Engineer: The target is phosphocarrier protein HPr from Paenibacillaceae: MLTKTCVIQNPAGLHARPATMFVQKATSFSCDVNLIKGTKKINGKSIMGVMTLAAKKGDEIVLEVSGDNEAQALEELGAILESAKE

The starting nanobody, numbered sequentially along its chain, is: QVQLQESGGGLVQPGGSLRLSCAASGFGDENAVLSWVRQAPGEGREWVSSIIVPDDEPYYADSVKGRFTIARDNVKNTLYLLMDSLKSDDTAVYYCAKHTGDLKKGKLLVYWGQGTQVTVSS

Here is the predicted structure of the unmutated complex.
Amino acid sequence: MLTKTCVIQNPAGLHARPATMFVQKATSFSCDVNLIKGTKKINGKSIMGVMTLAAKKGDEIVLEVSGDNEAQALEELGAILESAKE
Amino acid sequence: QVQLQESGGGLVQPGGSLRLSCAASGFGDENAVLSWVRQAPGEGREWVSSIIVPDDEPYYADSVKGRFTIARDNVKNTLYLLMDSLKSDDTAVYYCAKHTGDLKKGKLLVYWGQGTQVTVSS
């Protein structure tokens, strides 16, 4: 299991498009993917879960990955969370 | 009032095809995420595919990529899921969902259909 604290860089936050991109990439990994914001932990492969975080620019999100290819998953999924691109 | 109604499910053999439809009532889509989500017996809900309005950019779960196609018809207010090369693992109740609202204001509205059963049986 690997974890990384990611700070959301997108000016509009983790909105529909970056949330959907995250979920799509997450489903390409067989490992478990969870996102933690404060006390809320959600399944990173769930569009409902990711959008419910309502993460804004500057929010800290803990990315938790566990299983096969967890190092690559951490890197690629973390990059999506920290991307300033729309 | 937004209402979502799925149809097009059924019993199909492995390798077969189905087209699911989700009809919406109410006014048109704007700034929404339209999704298909499925649930097999005894399991949690699994995201299948989404399209982002208005650009209609499609996204797919890896397990269905290359086999399923999501599309929508703006005039008919209908979301489609074209399913090819069906496998027994695709057996589930398929729900359409609409996520809309302003996330900057903390308002997220989610609408779900009643579901349509897809059974892939050898």

All structures and binding effects discussed here come from computation, not measurement.

What does the first step, V33F in the binder's CDR1, do?

Analyst: It is predicted to impair binding severely. The binder's V33 rests against A16 and M51 of the target, whereas the phenylalanine variant has no reliable placement. Both side chains are hydrophobic, so the likely trouble is size: an aromatic ring needs much more room than valine.

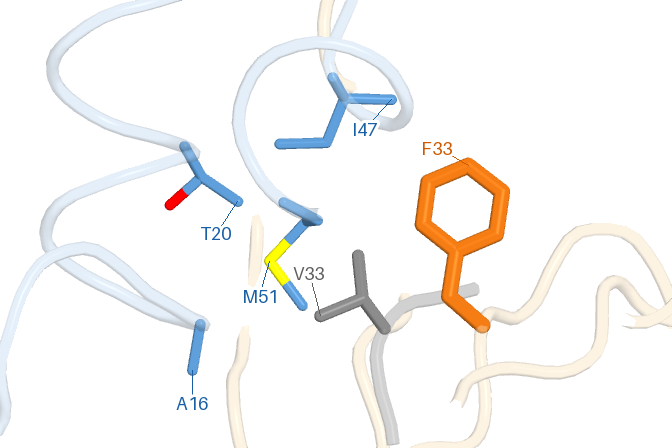
V33F, with the old side chain in gray, the new one in orange and target residues A16, T20, I47 and M51 in blue. Dashes in these pictures mark polar contacts in a single prediction; some don't hold up in repeat predictions, and the text doesn't count them.

Engineer: What about S35M, also in CDR1 of the starting design?

Analyst: The modelled interface deteriorates sharply. Serine only grazes the target's I47, and with methionine no convincing complex emerges. A light contact need not mean there is space to fill, and the long side chain may crowd the interface.

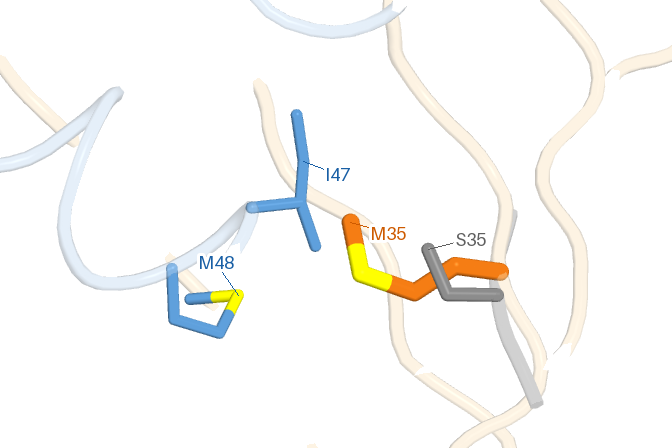
S35M beside target residues I47 and M48.

Engineer: How does L103I+G106H+L108F in CDR3 compare?

Analyst: Predicted binding is essentially unchanged, so the starting design stays. Binder residue 103 trades the target's H15 for A54, residue 106 has no lasting contact in either form, and F108 lies against the target's M51 as leucine does. Elsewhere, the binder's D62 and H99 lose their packing against target T27 and M51, respectively. The substitutions could each be neutral or could offset one another.

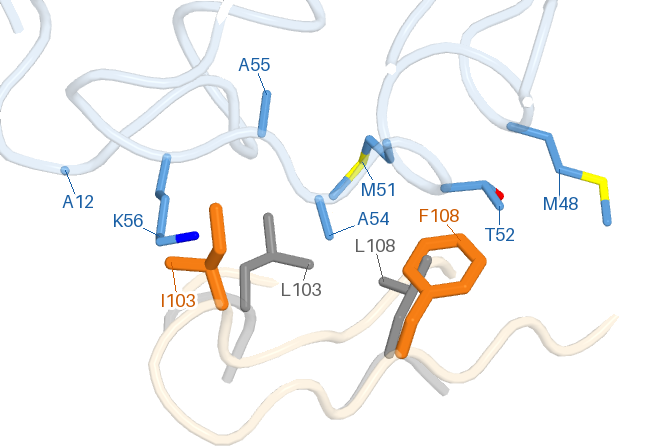
L103I+L108F, with target residues including A12, M48, M51 and A54.

Engineer: And H99Y, in the same loop?

Analyst: That variant is expected to be a much weaker binder. Histidine nestles against the target's M48 and M51, but with tyrosine the binding arrangement becomes uncertain. The larger ring probably fits poorly beside these two methionines.

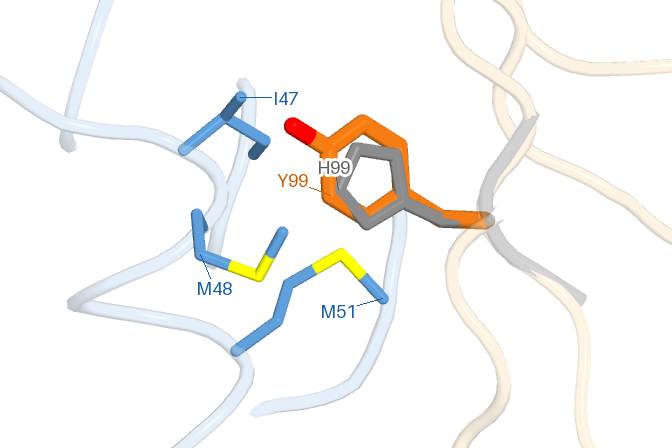
H99Y laid onto the earlier design's pose, with target residues I47, M48 and M51.

Engineer: What happens with L108Y in CDR3?

Analyst: It is predicted to improve binding, and it becomes the best design so far. Leucine reaches only M51 on the target, while tyrosine spreads across M48, M51 and T52. A broad ring with a polar tip plausibly suits a patch where methionines adjoin a threonine. The binder's H99 also gains contact with target I47, although its D62 stops packing against target T27.

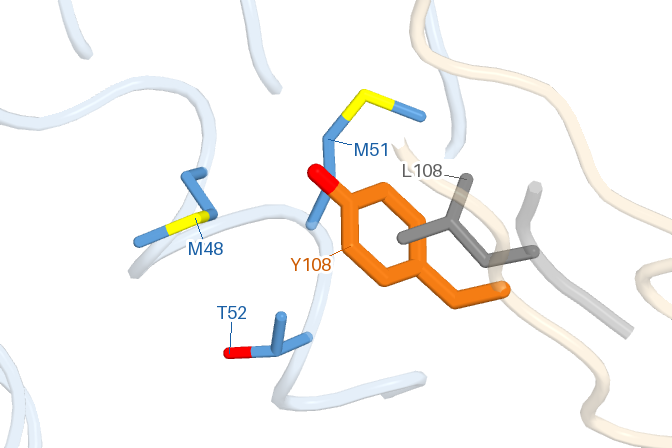
L108Y with target residues M48, M51 and T52.

Engineer: With L108Y carried forward, what does V33F do in CDR1?

Analyst: The modelled interface deteriorates badly. Valine's fit against target A16 and M51 again gives way to a complex that cannot be placed with confidence. The same result in two backgrounds suggests a local limit on space.

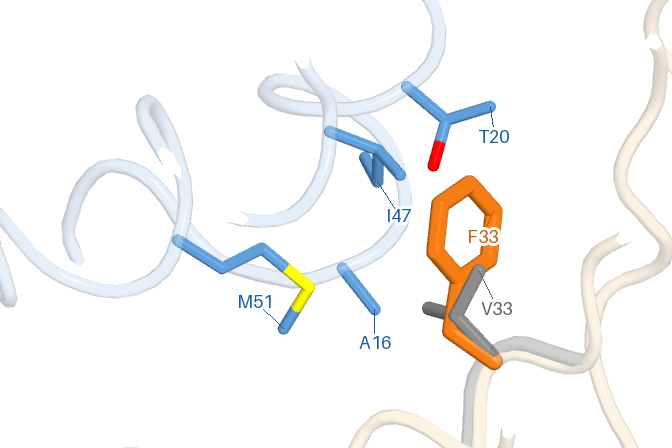
V33F superimposed on the earlier design's pose, with target residues A16, T20, I47 and M51.

Engineer: How does S50I in CDR2 fare?

Analyst: It is predicted to impair binding greatly. Serine just brushes the target's T20, and the isoleucine variant has no dependable bound structure. A branched, nonpolar side chain may be an awkward neighbour for that threonine's hydroxyl group.

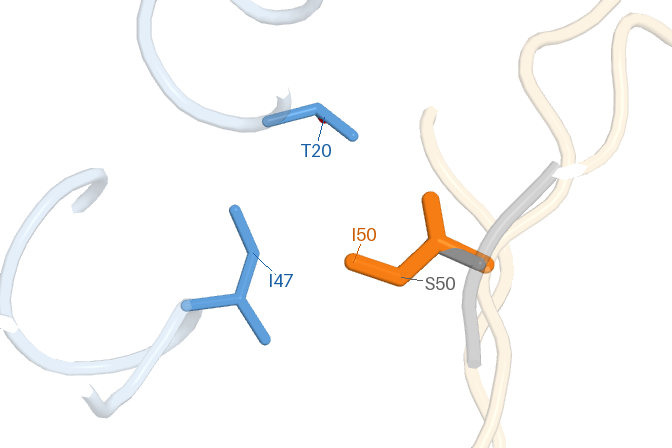
S50I near target residues T20 and I47.

Engineer: What about an acidic side chain in CDR2, with I52E?

Analyst: This is expected to be a far weaker binder. Isoleucine lies against the target's R17, and although glutamate could in principle pair with arginine, no trustworthy pose results. Arginine also has a hydrocarbon stem, so nonpolar packing may be what this position supplies.

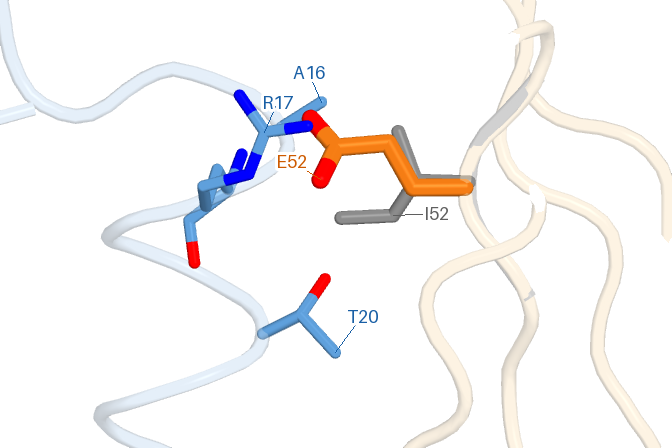
I52E laid onto the earlier design's pose, with target residues A16, R17 and T20.

Engineer: And a small, uncharged residue there, I52S?

Analyst: It too is predicted to impair binding severely. The isoleucine that meets target R17 is gone, and the nanobody's position is again unclear. Since serine carries no charge, loss of hydrophobic bulk is the simplest explanation covering both substitutions.

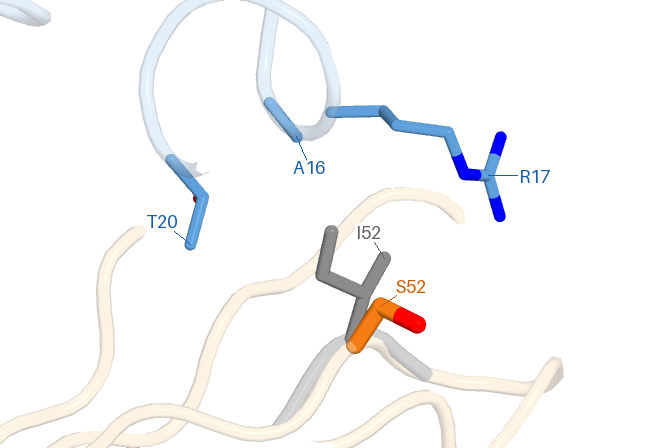
I52S overlaid on the earlier design's pose, with target residues A16, R17 and T20.

Engineer: What does Y59N do, further along CDR2?

Analyst: The modelled interface deteriorates greatly. Tyrosine spans T20, M21 and Q24 on a target helix, while the asparagine variant yields no credible complex. Asparagine can form hydrogen bonds, but it presumably cannot replace the ring's reach and flat packing surface.

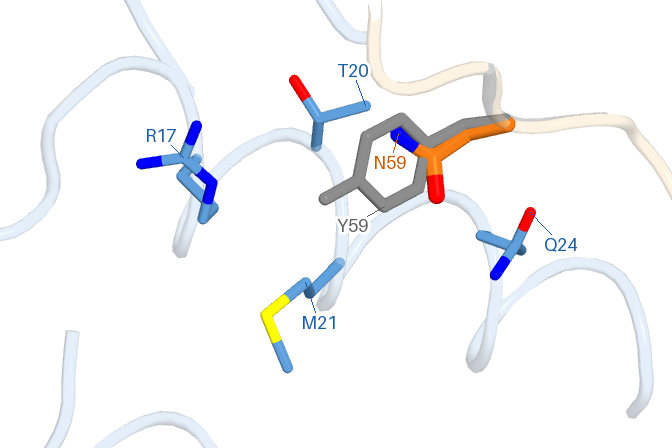
Y59N placed on the earlier design's pose, with target residues R17, T20, M21 and Q24.

Engineer: Back in CDR1, how does V33I compare?

Analyst: Predicted binding stays about level, so valine is retained. Isoleucine keeps the contacts with target A16 and M51 and adds one with I47. The site seems to accept one more carbon, though not a phenyl ring, and the added contact brings no clear benefit.

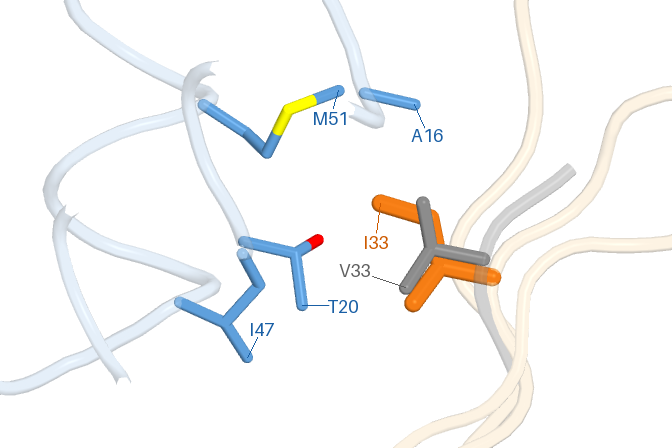
V33I among target residues A16, T20, I47 and M51.

Engineer: What comes of S50M+I52V+Y108F, across CDR2 and CDR3?

Analyst: A much weaker binder is expected. In the best design so far, S50 skims target T20, I52 meets target R17, and Y108 covers target M48, M51 and T52. The variant has no well-defined pose to compare. It lengthens residue 50, trims residue 52 and removes the hydroxyl at 108, and the loss cannot be assigned to any one of these.

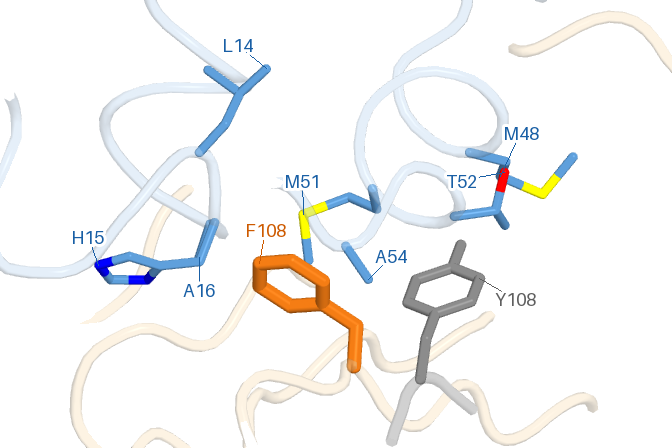
Y108F, with target residues including H15, M48, M51 and T52.

Engineer: And S35A+S50N+E57Y, across CDR1 and CDR2?

Analyst: The modelled interface improves, and all three join L108Y in the best design so far. Where serine only grazes the target's T20, N50 forms a hydrogen bond with it. A35 stays small, lightly touching target M48 as well as I47, and the binder's A97 gains packing against M48.

There are losses too. E57's salt bridge to target R17 disappears, and Y57 finds no steady partner. The binder's Y59 no longer packs against target Q24, and target T27 loses both its contact with A61 and its backbone hydrogen bond with D62. The new bond to T20 is a plausible contributor to the gain, but this step does not isolate it.

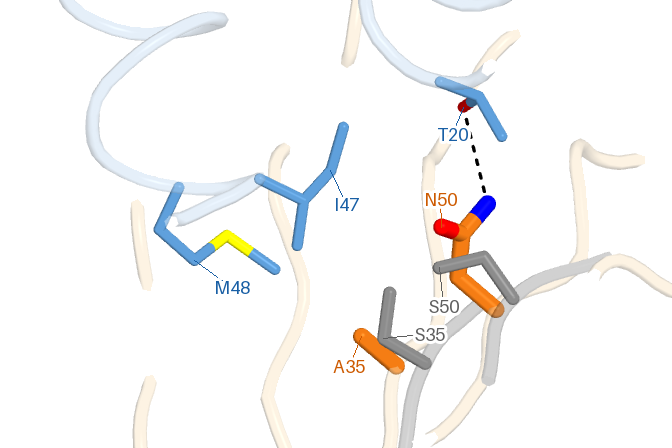
S35A+S50N with target residues T20, I47 and M48.

Engineer: On that background, what does N31V in CDR1 do?

Analyst: It is predicted to impair binding heavily. N31 has no persistent contact with the target, yet the valine variant cannot be positioned reliably. The contacts do not explain this. One possibility is that asparagine supports a loop shape that valine disfavors.

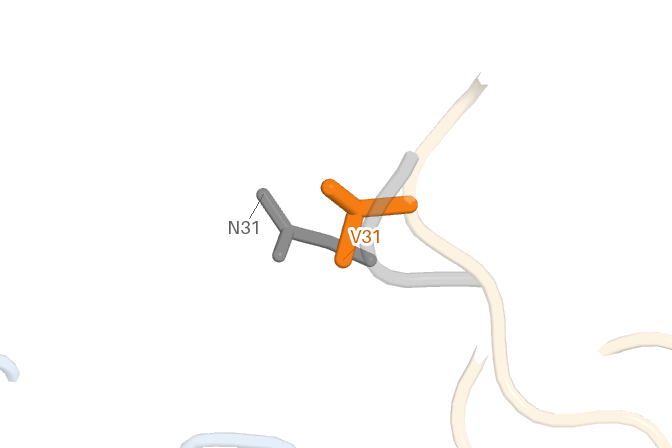
N31V laid onto the earlier design's pose, with no target residue close enough to be drawn.

Engineer: What about L103Y in CDR3?

Analyst: This is expected to be a stronger binder, and it becomes the best design so far. In this background leucine has no stable target contact, and tyrosine makes only a glancing one with M51. Meanwhile the binder's Y108 shifts from target A54 to T52. The benefit may come indirectly from how the loop settles, since the direct contact explains little.

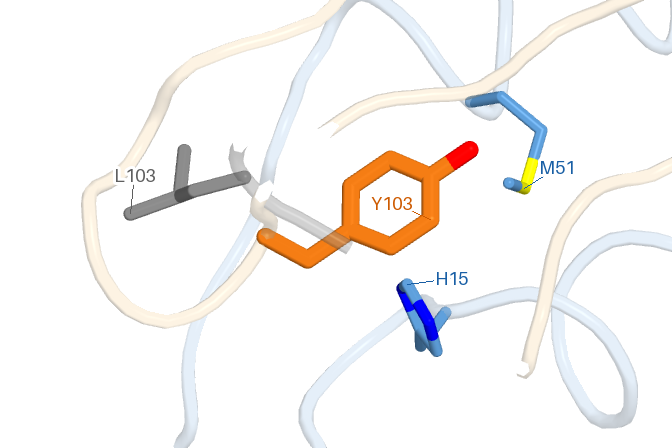
L103Y with target residues H15 and M51.

Engineer: Keeping L103Y, how does A35I in CDR1 fare?

Analyst: The modelled interface deteriorates sharply. Alanine lightly touches target I47 and M48. Isoleucine packs more fully against I47 but loses the touch on M48, and the binder's A97 loses its M48 contact as well. Together with S35M, this suggests that position 35 must stay small for its neighbours to sit close to the target.

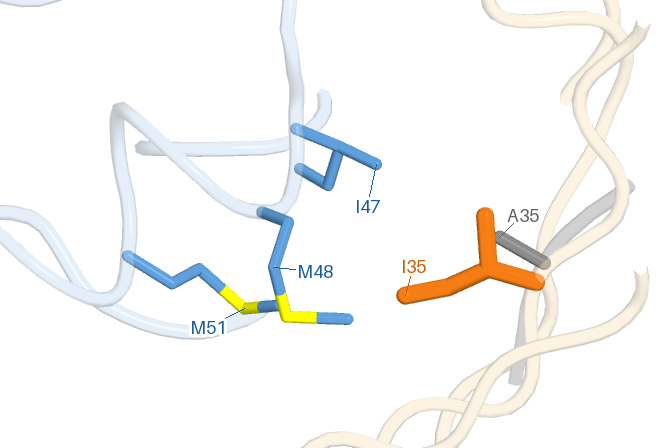
A35I beside target residues I47, M48 and M51.

Engineer: What does H99S do in CDR3?

Analyst: It is predicted to impair binding, so histidine stays. Serine still contacts target M48 and M51. The binder's D55 gains a salt bridge to target R17, and its Y108 moves from target T52 to M51 and A54. These changes do not readily account for the loss. Given H99Y as well, histidine may offer a suitable intermediate size.

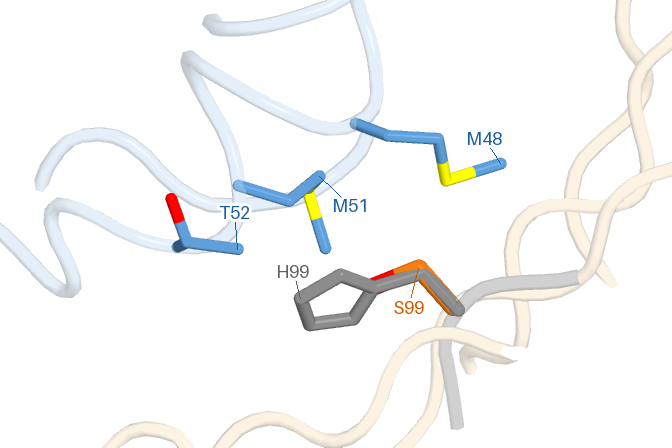
H99S with target residues M48, M51 and T52.

Engineer: Which design is best overall?

Analyst: The one carrying S35A+S50N+E57Y+L103Y+L108Y. It has a confidently modelled interface and is expected to be a far stronger binder than the start. Its sequence is: QVQLQESGGGLVQPGGSLRLSCAASGFGDENAVLAWVRQAPGEGREWVSNIIVPDDYPYYADSVKGRFTIARDNVKNTLYLLMDSLKSDDTAVYYCAKHTGDYKKGKYLVYWGQGTQVTVSS

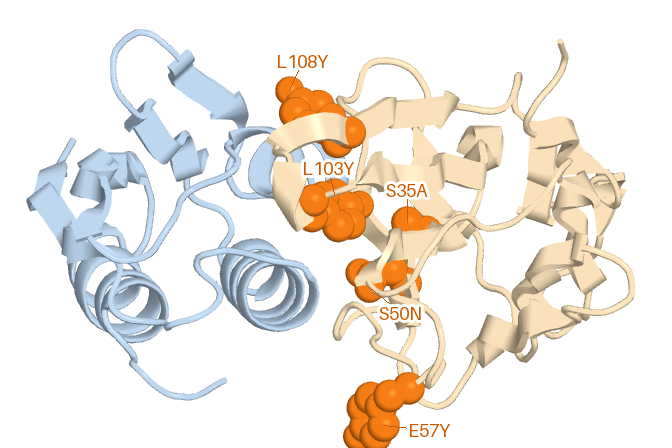
The whole final complex, with the target in pale blue, the binder in pale orange and side chains that differ from the start as orange spheres.

Engineer: What does this target want from a binder?

Analyst: The predictions favor closely fitted, mostly nonpolar cover for the target's M48 and M51, supplied by the binder's V33, A97, H99, V110 and W112. Valine or isoleucine suits position 33, and histidine does best of the residues tried at 99. Tyrosine is favored at 108, against target T52, and at 103, for less clear reasons.

Along the target helix from A16 to T27, they favor hydrophobic I52 against A16 and R17, and aromatic Y59, which lies against T20 and hydrogen-bonds to R17. Polar N50 bonds to target T20, though its support comes from a combined step. The framework contributes contacts that no step tests: W47 against target V23, Q24, T27 and I47, and a backbone hydrogen bond from Y60 to target Q24.

On the binder, the predictions argue against large rings at 33 and 99, bulky nonpolar residues at 35 and 50, polar replacements at 52, smaller side chains at 59 and 99, and valine at 31.